# Fitting a nanobody to a DUF3223 domain

The surface this nanobody covers is a stretch of helix, a neighbouring piece of strand and the loops around them, where hydrophobic side chains lie among polar and charged ones. It belongs to a DUF3223 domain-containing protein from Pseudomonadota.

Target: MARGKPVVLDSISFDNQSQAHAFFQEILQRYVPGEIVSPEDSIHLTGLFKRHPSYPEKVGPGVNYFEVKPAEFGSQCFCAVLMDGSKEGFSYKKCVTQRLD

Starting nanobody: EVQLVESGGGLVQPGGSLRLSCAASGRTDRIFYMGWFRQAPGQEREFVALIYLFIDSTDYSDSAKGRFTISRDNAKNTVYLQMNSLKPEDTGVYFCAALRVRGKAERYWGQGTQVTVSS

The two are predicted to dock like this:
């Protein structure tokens, strides 16, 4: 039974989804809501966001930058700020587990 | 402050090609991307292409994909836009942009270079 697939992004590859989850969790924890993600960390998010379920529909203008916003239960999540000014909050967990067959 | 200087615009017939250049100077540390936008008369600026400076990953608008190529000269903080198979709808002022992130996101613009595609 396959337990996980490698996660291959433009900037980095992981042997499995658990490694990718841990990596992006660590990035997220570097920030508090309202902060903008550094260029170095954002490079990994550009590749991850391409796995987002809404990517084909919402990415046409491209990603301007990433930020962190409040989420449910006192948590936080990444948010893509697009070139047209629109914002897309997203779960890195969903992006990691999204199948790209 | 980041200063951006474009060059390479001009008049070309449909099907023709142009190569735009943009040189960045000043505070060029922490730039996330450099790229190109364009603006036709009466329209808002629209995204064309970008290149992320920490890795040579690129993105294109649907209208640019397959016809335009963004690249950079690693030694000179310069990006290029090779535009092939130009169409009249590509006409507009092409602006270089850079996004610098240090606690806040600041997008810098060049002065623009005119591209005109007419038969």
């Amino acid at each position: 039974m396959a337990r996980g697939k490698p996660v291959v992004l433009d900037s980095i590859s992981f042997d499995n989804q658990s490694q990718a989850h841990a990596f992006f969790q660590e990035i997220l924890q570097r920030y508090v809501p309202g902060e903008i993600v550094s260029p170095e960390d954002s490079i990994h998010l550009t590749g991850l966001f391409k796995r987002h379920p809404s990517y084909p529909e919402k990415v046409g203008p491209g990603v301007n930058y990433f930020e962190v916003k409040p989420a449910e239960f006192g948590s936080q999540c990444f948010c893509a700020v697009l070139m047209d000014g629109s914002k897309e909050g997203f779960s890195y967990k969903k992006c990691v587990t999204q199948r790209l067959d | 402050e980041v200063q951006l200087v474009e060059s390479g615009g001009g008049l070309v017939q449909p099907g023709g090609s142009l190569r735009l250049s943009c040189a960045a100077s000043g505070r060029t540390d922490r730039i996330f991307y450099m790229g190109w936008f364009r603006q036709a008369p009466g329209q808002e600026r629209e995204f064309v292409a970008l290149i992320y400076l920490f890795i040579d990953s690129t993105d294109y608008s649907d209208s640019a994909k397959g016809r335009f190529t963004i690249s950079r000269d690693n030694a000179k903080n310069t990006v290029y836009l090779q535009m092939n198979s130009l169409k009249p709808e590509d006409t507009g002022v092409y602006f270089c942009a850079a996004l610098r992130v240090r606690g806040k996101a600041e997008r810098y613009w060049g002065q623009g270079t005119q591209v005109t595609v007419s038969s």

All structures and binding changes here are computed, with none measured at the bench. Numbering is sequential along each chain and follows no antibody scheme.

In the starting model, the binder's F32 in CDR1 and Y52, F54 and I55 in CDR2 gather around the target helix carrying P39, S42, I43 and T46. Binder Y33 and L99 meet the target strand at N64, while framework F37 and F47 rest against target M83. Each design edits the best design so far and is compared with it.

## 1. R30G, F32L, I55V, R102G

When R30G, F32L, I55V and R102G are introduced, the predicted complex is weaker. Binder F32 had spanned target P39, S42, I43 and T46, with R30 also on P39 and I55 on target S11 and I43. All three side chains shrink, which may leave the helix poorly covered, but the new pose is too uncertain to tell.

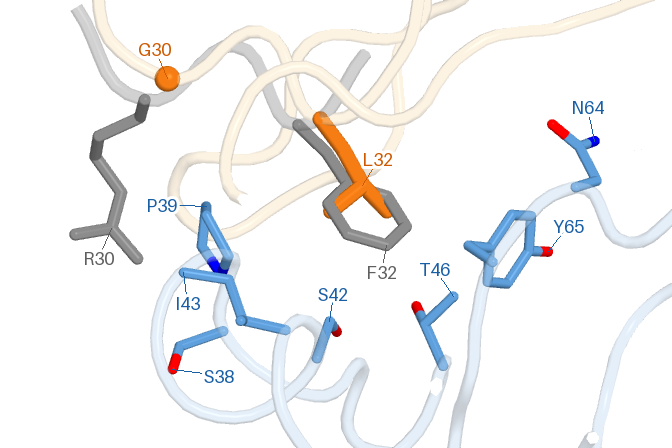
F32L and R30G near target P39, S42 and I43, with old side chains gray, new ones orange and target residues blue. Here and below, any dashes link polar atoms that lie close in one sampled model; the text follows the consensus of the predictions, so the two can differ.

## 2. Y52H, F54I, I55R

The variant with Y52H, F54I and I55R has lower predicted affinity than the start. The original CDR2 residues lay along the target helix from P39 to T46, and their replacements cannot be placed reliably. Smaller side chains and a new charge beside target I43 could both disturb that packing.

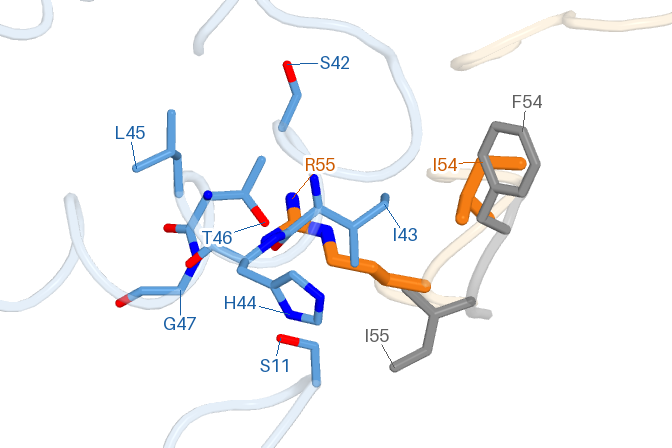
I55R and F54I, laid onto the earlier design's pose, near target S11, I43 and T46.

## 3. R30G, F54Y, V101L

Given R30G, F54Y and V101L, modelled binding stays about level. Binder Y54 keeps the ring's contacts with target P39, E40 and I43. G30 now only grazes P39, while in CDR3, L101 adds target Y65 and R102 gains a salt bridge to target E40. Gains and losses may cancel, and the starting sequence is kept.

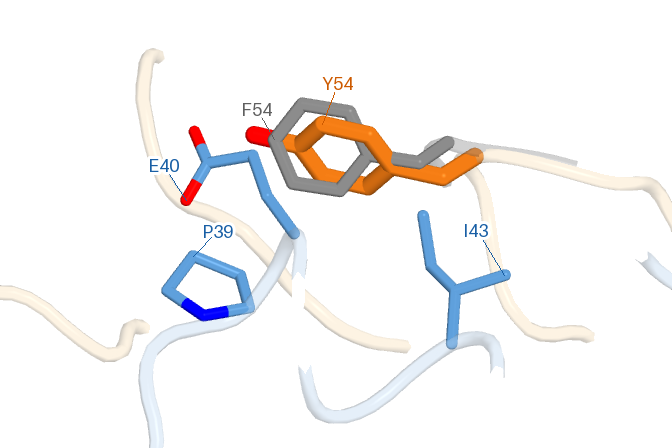
F54Y beside target P39, E40 and I43.

## 4. R30S, F32I, Y33F

With R30S, F32I and Y33F in CDR1, the computed complex is weaker. Binder Y33 had hydrogen-bonded to target N64 and leaned on M83. Phenylalanine lacks its hydroxyl, and isoleucine at 32 offers the helix no flat ring. Either could matter, though no dependable pose emerges.

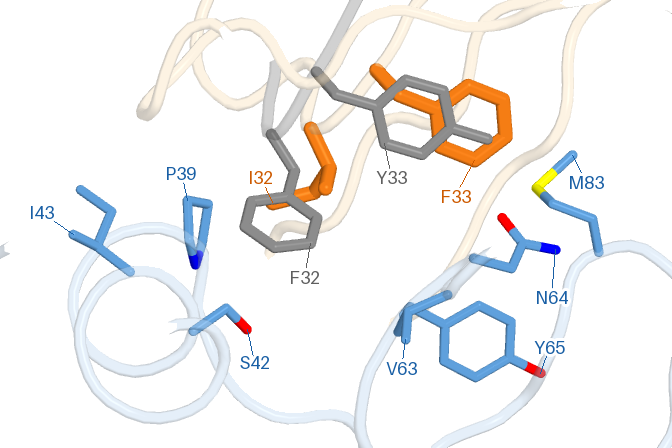
F32I and Y33F among target P39, I43, N64 and M83.

## 5. R30S, F32L, Y52F, F54L

Predicted affinity is lower for the R30S, F32L, Y52F and F54L variant. Binder F32 and F54 both presented rings to target P39 and I43, and Y52 met T46. Aromatic faces generally sit well against proline, so the leucines may be poorer partners, but their contacts are unresolved.

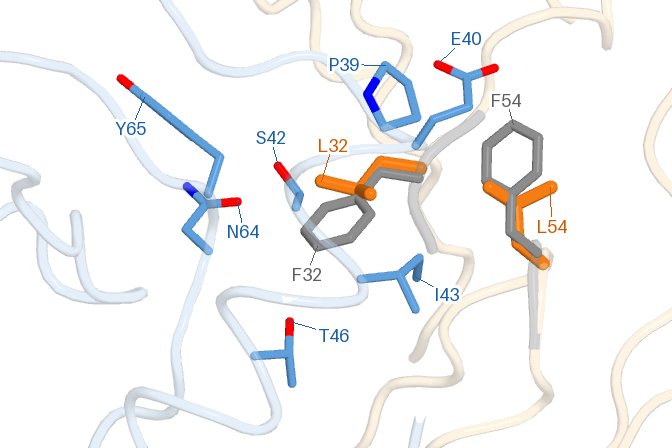
F32L and F54L with target P39, E40, I43 and T46.

## 6. R30H, F32H, R107V

Modelled binding drops with R30H, F32H and R107V. Binder R107, in CDR3, only brushed target N64 and M83, so the change at 32 seems the likelier cause: histidine brings a smaller, more polar ring to target P39 and I43. There is no trustworthy pose to check this against.

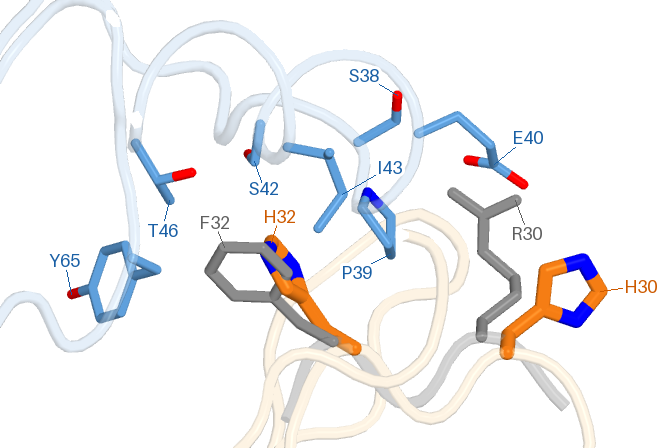
F32H and R30H, overlaid on the earlier design's pose, near target P39, S42 and I43.

## 7. F32Y, F54Y, S57I, R102G

Introducing F32Y, F54Y, S57I and R102G weakens the predicted complex. S57I removes the CDR2 serine that hydrogen-bonded to target D10, while F32Y adds a hydroxyl to a ring already surrounded by helix residues. That hydroxyl may be hard to accommodate, although the binder's placement is uncertain.

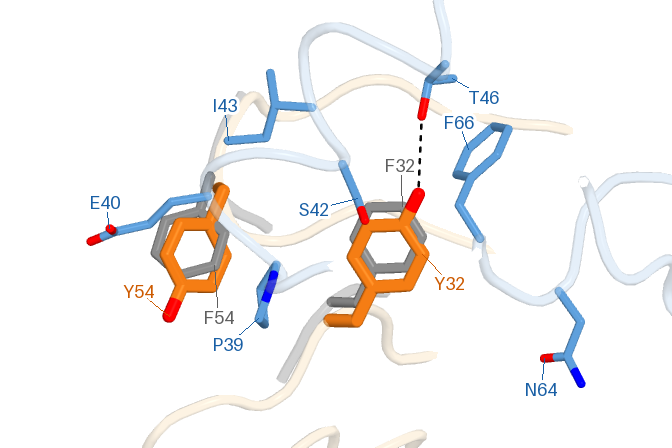
F32Y and F54Y beside target P39, E40, S42 and I43.

## 8. L53S, F54Y, R102G

The variant carrying L53S, F54Y and R102G has far higher predicted affinity than the start. Binder Y54 lies on target P39, E40 and I43 just as phenylalanine did, and positions 53 in CDR2 and 102 in CDR3 make no steady target contact before or after. The contacts therefore do not explain the gain; a change in the loops' preferred shapes is one possibility. All three edits are carried forward.

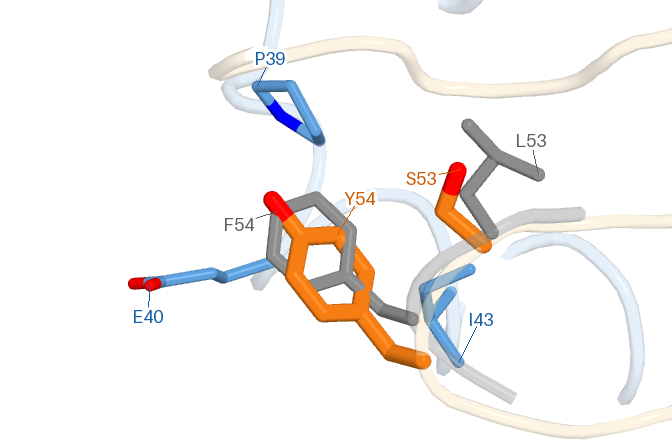
F54Y and L53S with target P39, E40 and I43.

## 9. R30L, Y52F, I55V, R107W

Given R30L, Y52F, I55V and R107W, computed binding drops sharply from design 8. Binder Y52 had covered target I43 and T46, with I55 alongside on S11 and I43. Both are trimmed, while a bulky tryptophan arrives at the edge of the interface. Without a settled pose, these effects cannot be separated.

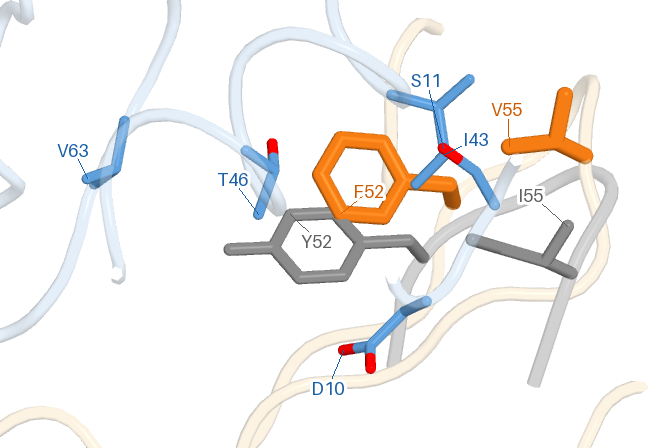
Y52F and I55V near target S11, I43 and T46.

## 10. R30Y, L50D, I55V

When R30Y, L50D and I55V go in, the modelled complex is far weaker. Binder L50, in CDR2, only lightly touched target V63 and M83, but an aspartate near those hydrophobic residues could lose water without gaining a partner. This remains an inference, since the variant has no reliable placement.

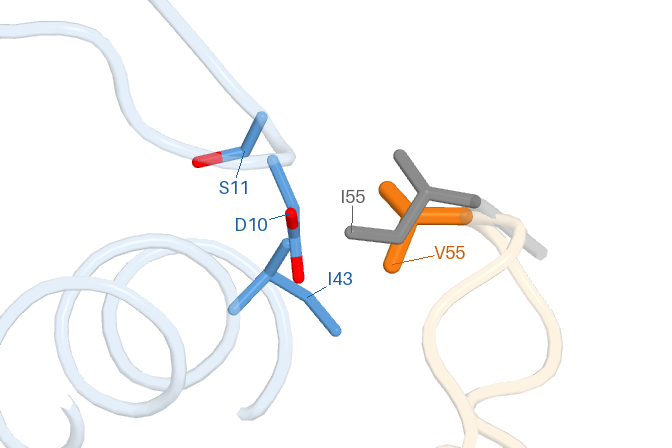
I55V, laid onto the earlier design's pose, beside target D10, S11 and I43.

## 11. R30P, S57T, V101T

Predicted affinity with R30P, S57T and V101T is far lower than for the best design so far. Binder R30 and V101 both rested on target P39, and S57 bonded to D10. Proline may distort CDR1, and threonine at 101 adds polarity to a nonpolar contact, but the new geometry is unclear.

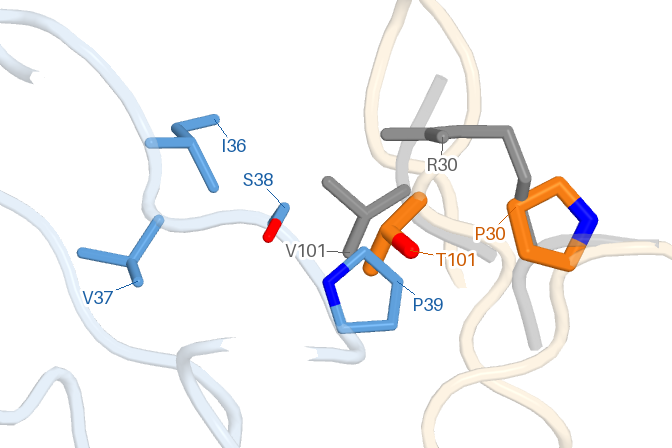
V101T and R30P, superimposed on the earlier design's pose, near target I36 and P39.

## 12. Y52L, S57I, V101L

Modelled binding rises with Y52L, S57I and V101L. Where binder V101 reached only target P39, the longer leucine also meets I36 and Y65, bridging a hydrophobic patch across loop, helix and strand. Binder I57 trades the hydrogen bond to target D10 for packing against it. L52 keeps target I43, although both it and F32 lose T46.

The wider reach of L101 is an appealing explanation, but V101L also appeared in design 3 without a net gain, so its context may matter. All three edits join those from design 8.

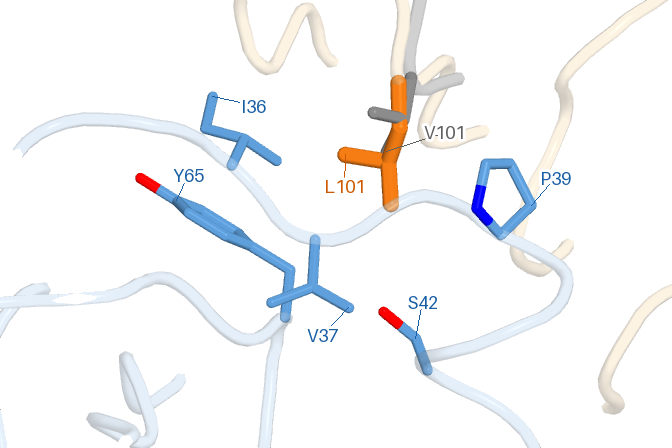
V101L among target I36, P39 and Y65.

## 13. I55T, I57V, L99I, K104P

With I55T, I57V, L99I and K104P introduced, the predicted complex is far weaker than design 12. The CDR2 edits remove nonpolar bulk that faced target D10, S11 and I43. In CDR3, L99 had packed against target N64 and Y65, and altered branching there, or proline at 104, could reshape the loop. No clear pose distinguishes these possibilities.

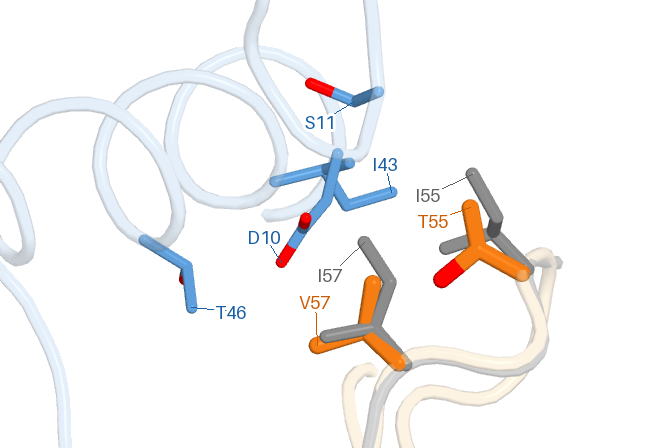
I57V and I55T, laid onto the earlier design's pose, near target D10, S11 and I43.

## 14. F32L, I55V, T58A, K104T

The F32L, I55V, T58A and K104T variant has lower computed affinity. Binder L32 keeps target P39 and S42 and picks up Y65, but loses I43, as does the unedited Y54. V55 holds target I43 and gives up S11. Position 58 still has no steady target contact, and 104 still just skims target I36. Thinner coverage of I43 is a plausible cause.

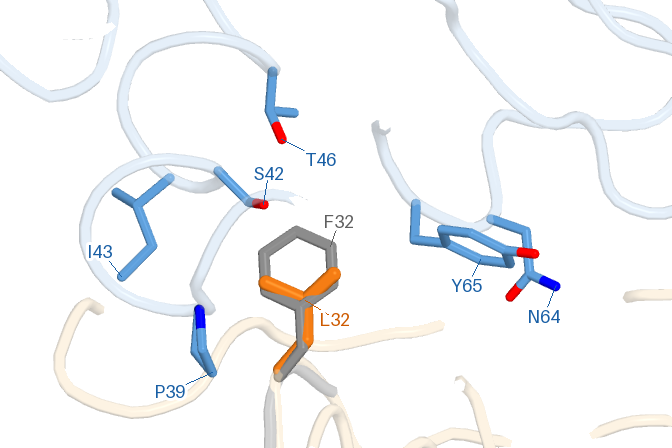
F32L with target P39, S42, I43 and Y65.

## 15. F32A, L50I, S53T, I55K

Given F32A, L50I, S53T and I55K, predicted binding falls steeply. Alanine removes the binder ring that covered target P39, S42 and I43, and lysine puts a charge where I55 met S11 and I43. Both seem ill suited to this patch, though the model cannot place the variant with confidence.

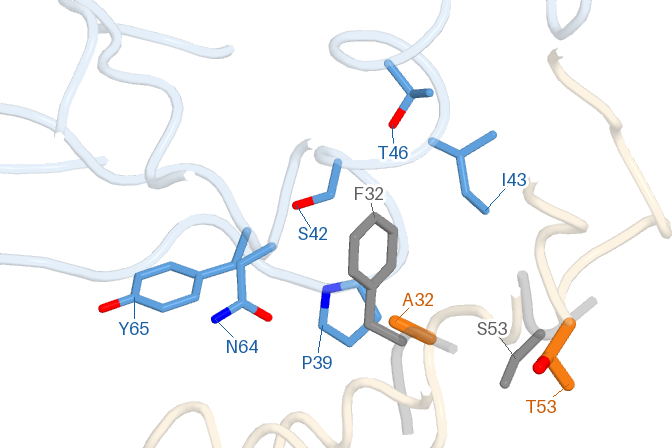
F32A and S53T with target P39, S42 and I43.

## 16. I55V, G103R, K104T, R107T

When I55V, G103R, K104T and R107T are introduced, the modelled complex is tighter. Binder V55 keeps target I43 but loses S11, T107 gives up the arginine's hydrogen bond to target N64, and CDR3 positions 103 and 104 still only graze I36. These contacts do not account for the improvement. All four edits are carried forward.

Design 14 shared I55V and K104T and had the same parent, which makes F32L or T58A the likelier source of its loss.

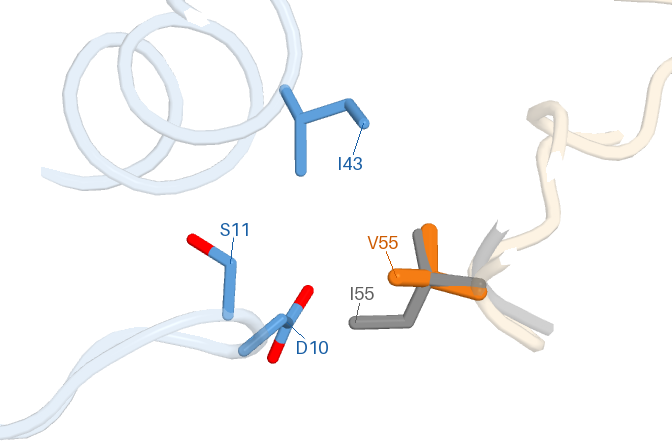
I55V beside target D10, S11 and I43.

## 17. I31M, F32N, T58Y

The variant with I31M, F32N and T58Y has far lower predicted affinity than design 16. Binder I31 was marginal at target P39 and T58 had no lasting contact, whereas F32 spanned target P39, S42, I43 and Y65. A small polar amide probably cannot fill that space, although no credible pose shows it.

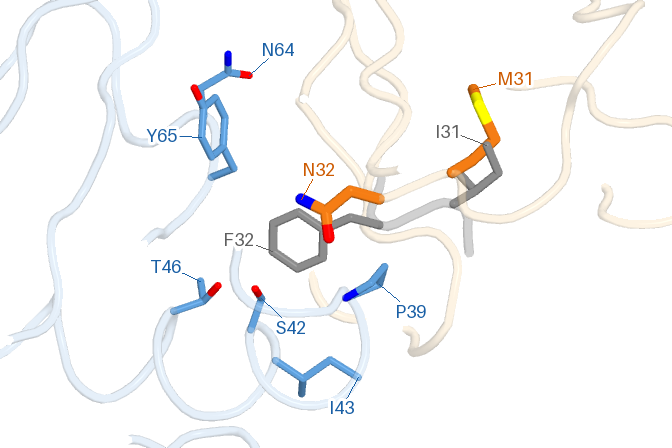
F32N and I31M near target P39, S42, I43 and Y65.

## 18. F32L, L99G, L101M

Computed binding drops sharply with F32L, L99G and L101M. All three original binder residues converged on target Y65, with L99 also on N64 and L101 on I36 and P39. Losing a ring, deleting a side chain and adding a more flexible one may dismantle this cluster, but the resulting arrangement is undetermined.

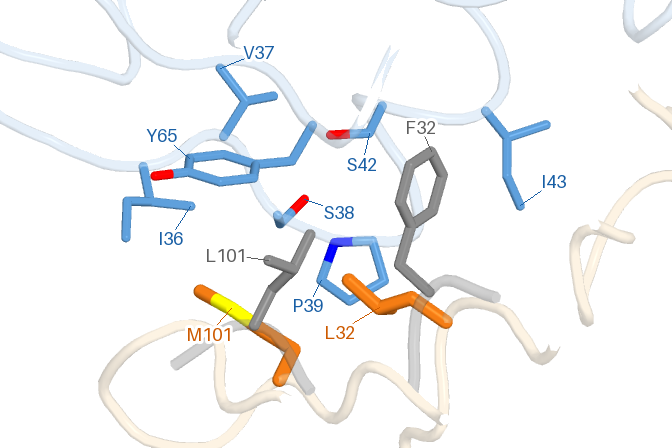
L101M and F32L, overlaid on the earlier design's pose, near target I36, P39 and Y65.

## What this target wants from a binder

The best design overall is design 16, predicted to bind far better than the start and modelled with a confident interface. It carries Y52L, L53S, F54Y, I55V, S57I, V101L, R102G, G103R, K104T and R107T.

Final nanobody: EVQLVESGGGLVQPGGSLRLSCAASGRTDRIFYMGWFRQAPGQEREFVALILSYVDITDYSDSAKGRFTISRDNAKNTVYLQMNSLKPEDTGVYFCAALRLGRTAETYWGQGTQVTVSS

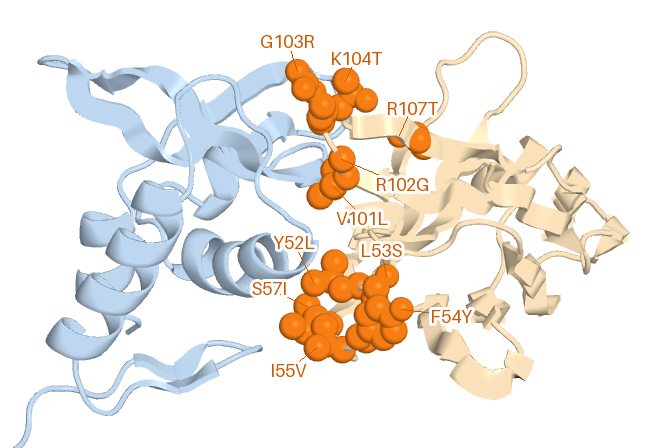
The whole final complex, with the target pale blue, the binder pale orange and side chains that differ from the start as orange spheres.

The predictions favor a largely hydrophobic interface centred on binder F32, which lies against target P39, S42, I43 and Y65. In CDR2 they favor aliphatic side chains: L52 and V55 on target I43, and I57 against target D10 and S11. In CDR3, leucines suit 99, on target N64 and Y65, and 101, across I36, P39 and Y65, with A105 also meeting Y65. Binder R30 stays on target P39, and Y33 supplies a hydrogen bond to target N64 while joining framework F37 and F47 around M83.

The predictions argue most consistently against replacing F32. Every design with leucine, isoleucine, histidine, tyrosine, alanine or asparagine there fares worse, although always alongside other edits. With the same caveat, they discourage charge at binder positions 50 and 55, threonine at 55 and 101, and changes to L99. Finally, the gains include edits at 53, 102, 103 and 104, which touch the target little or not at all, so loop positions beside the interface also deserve attention.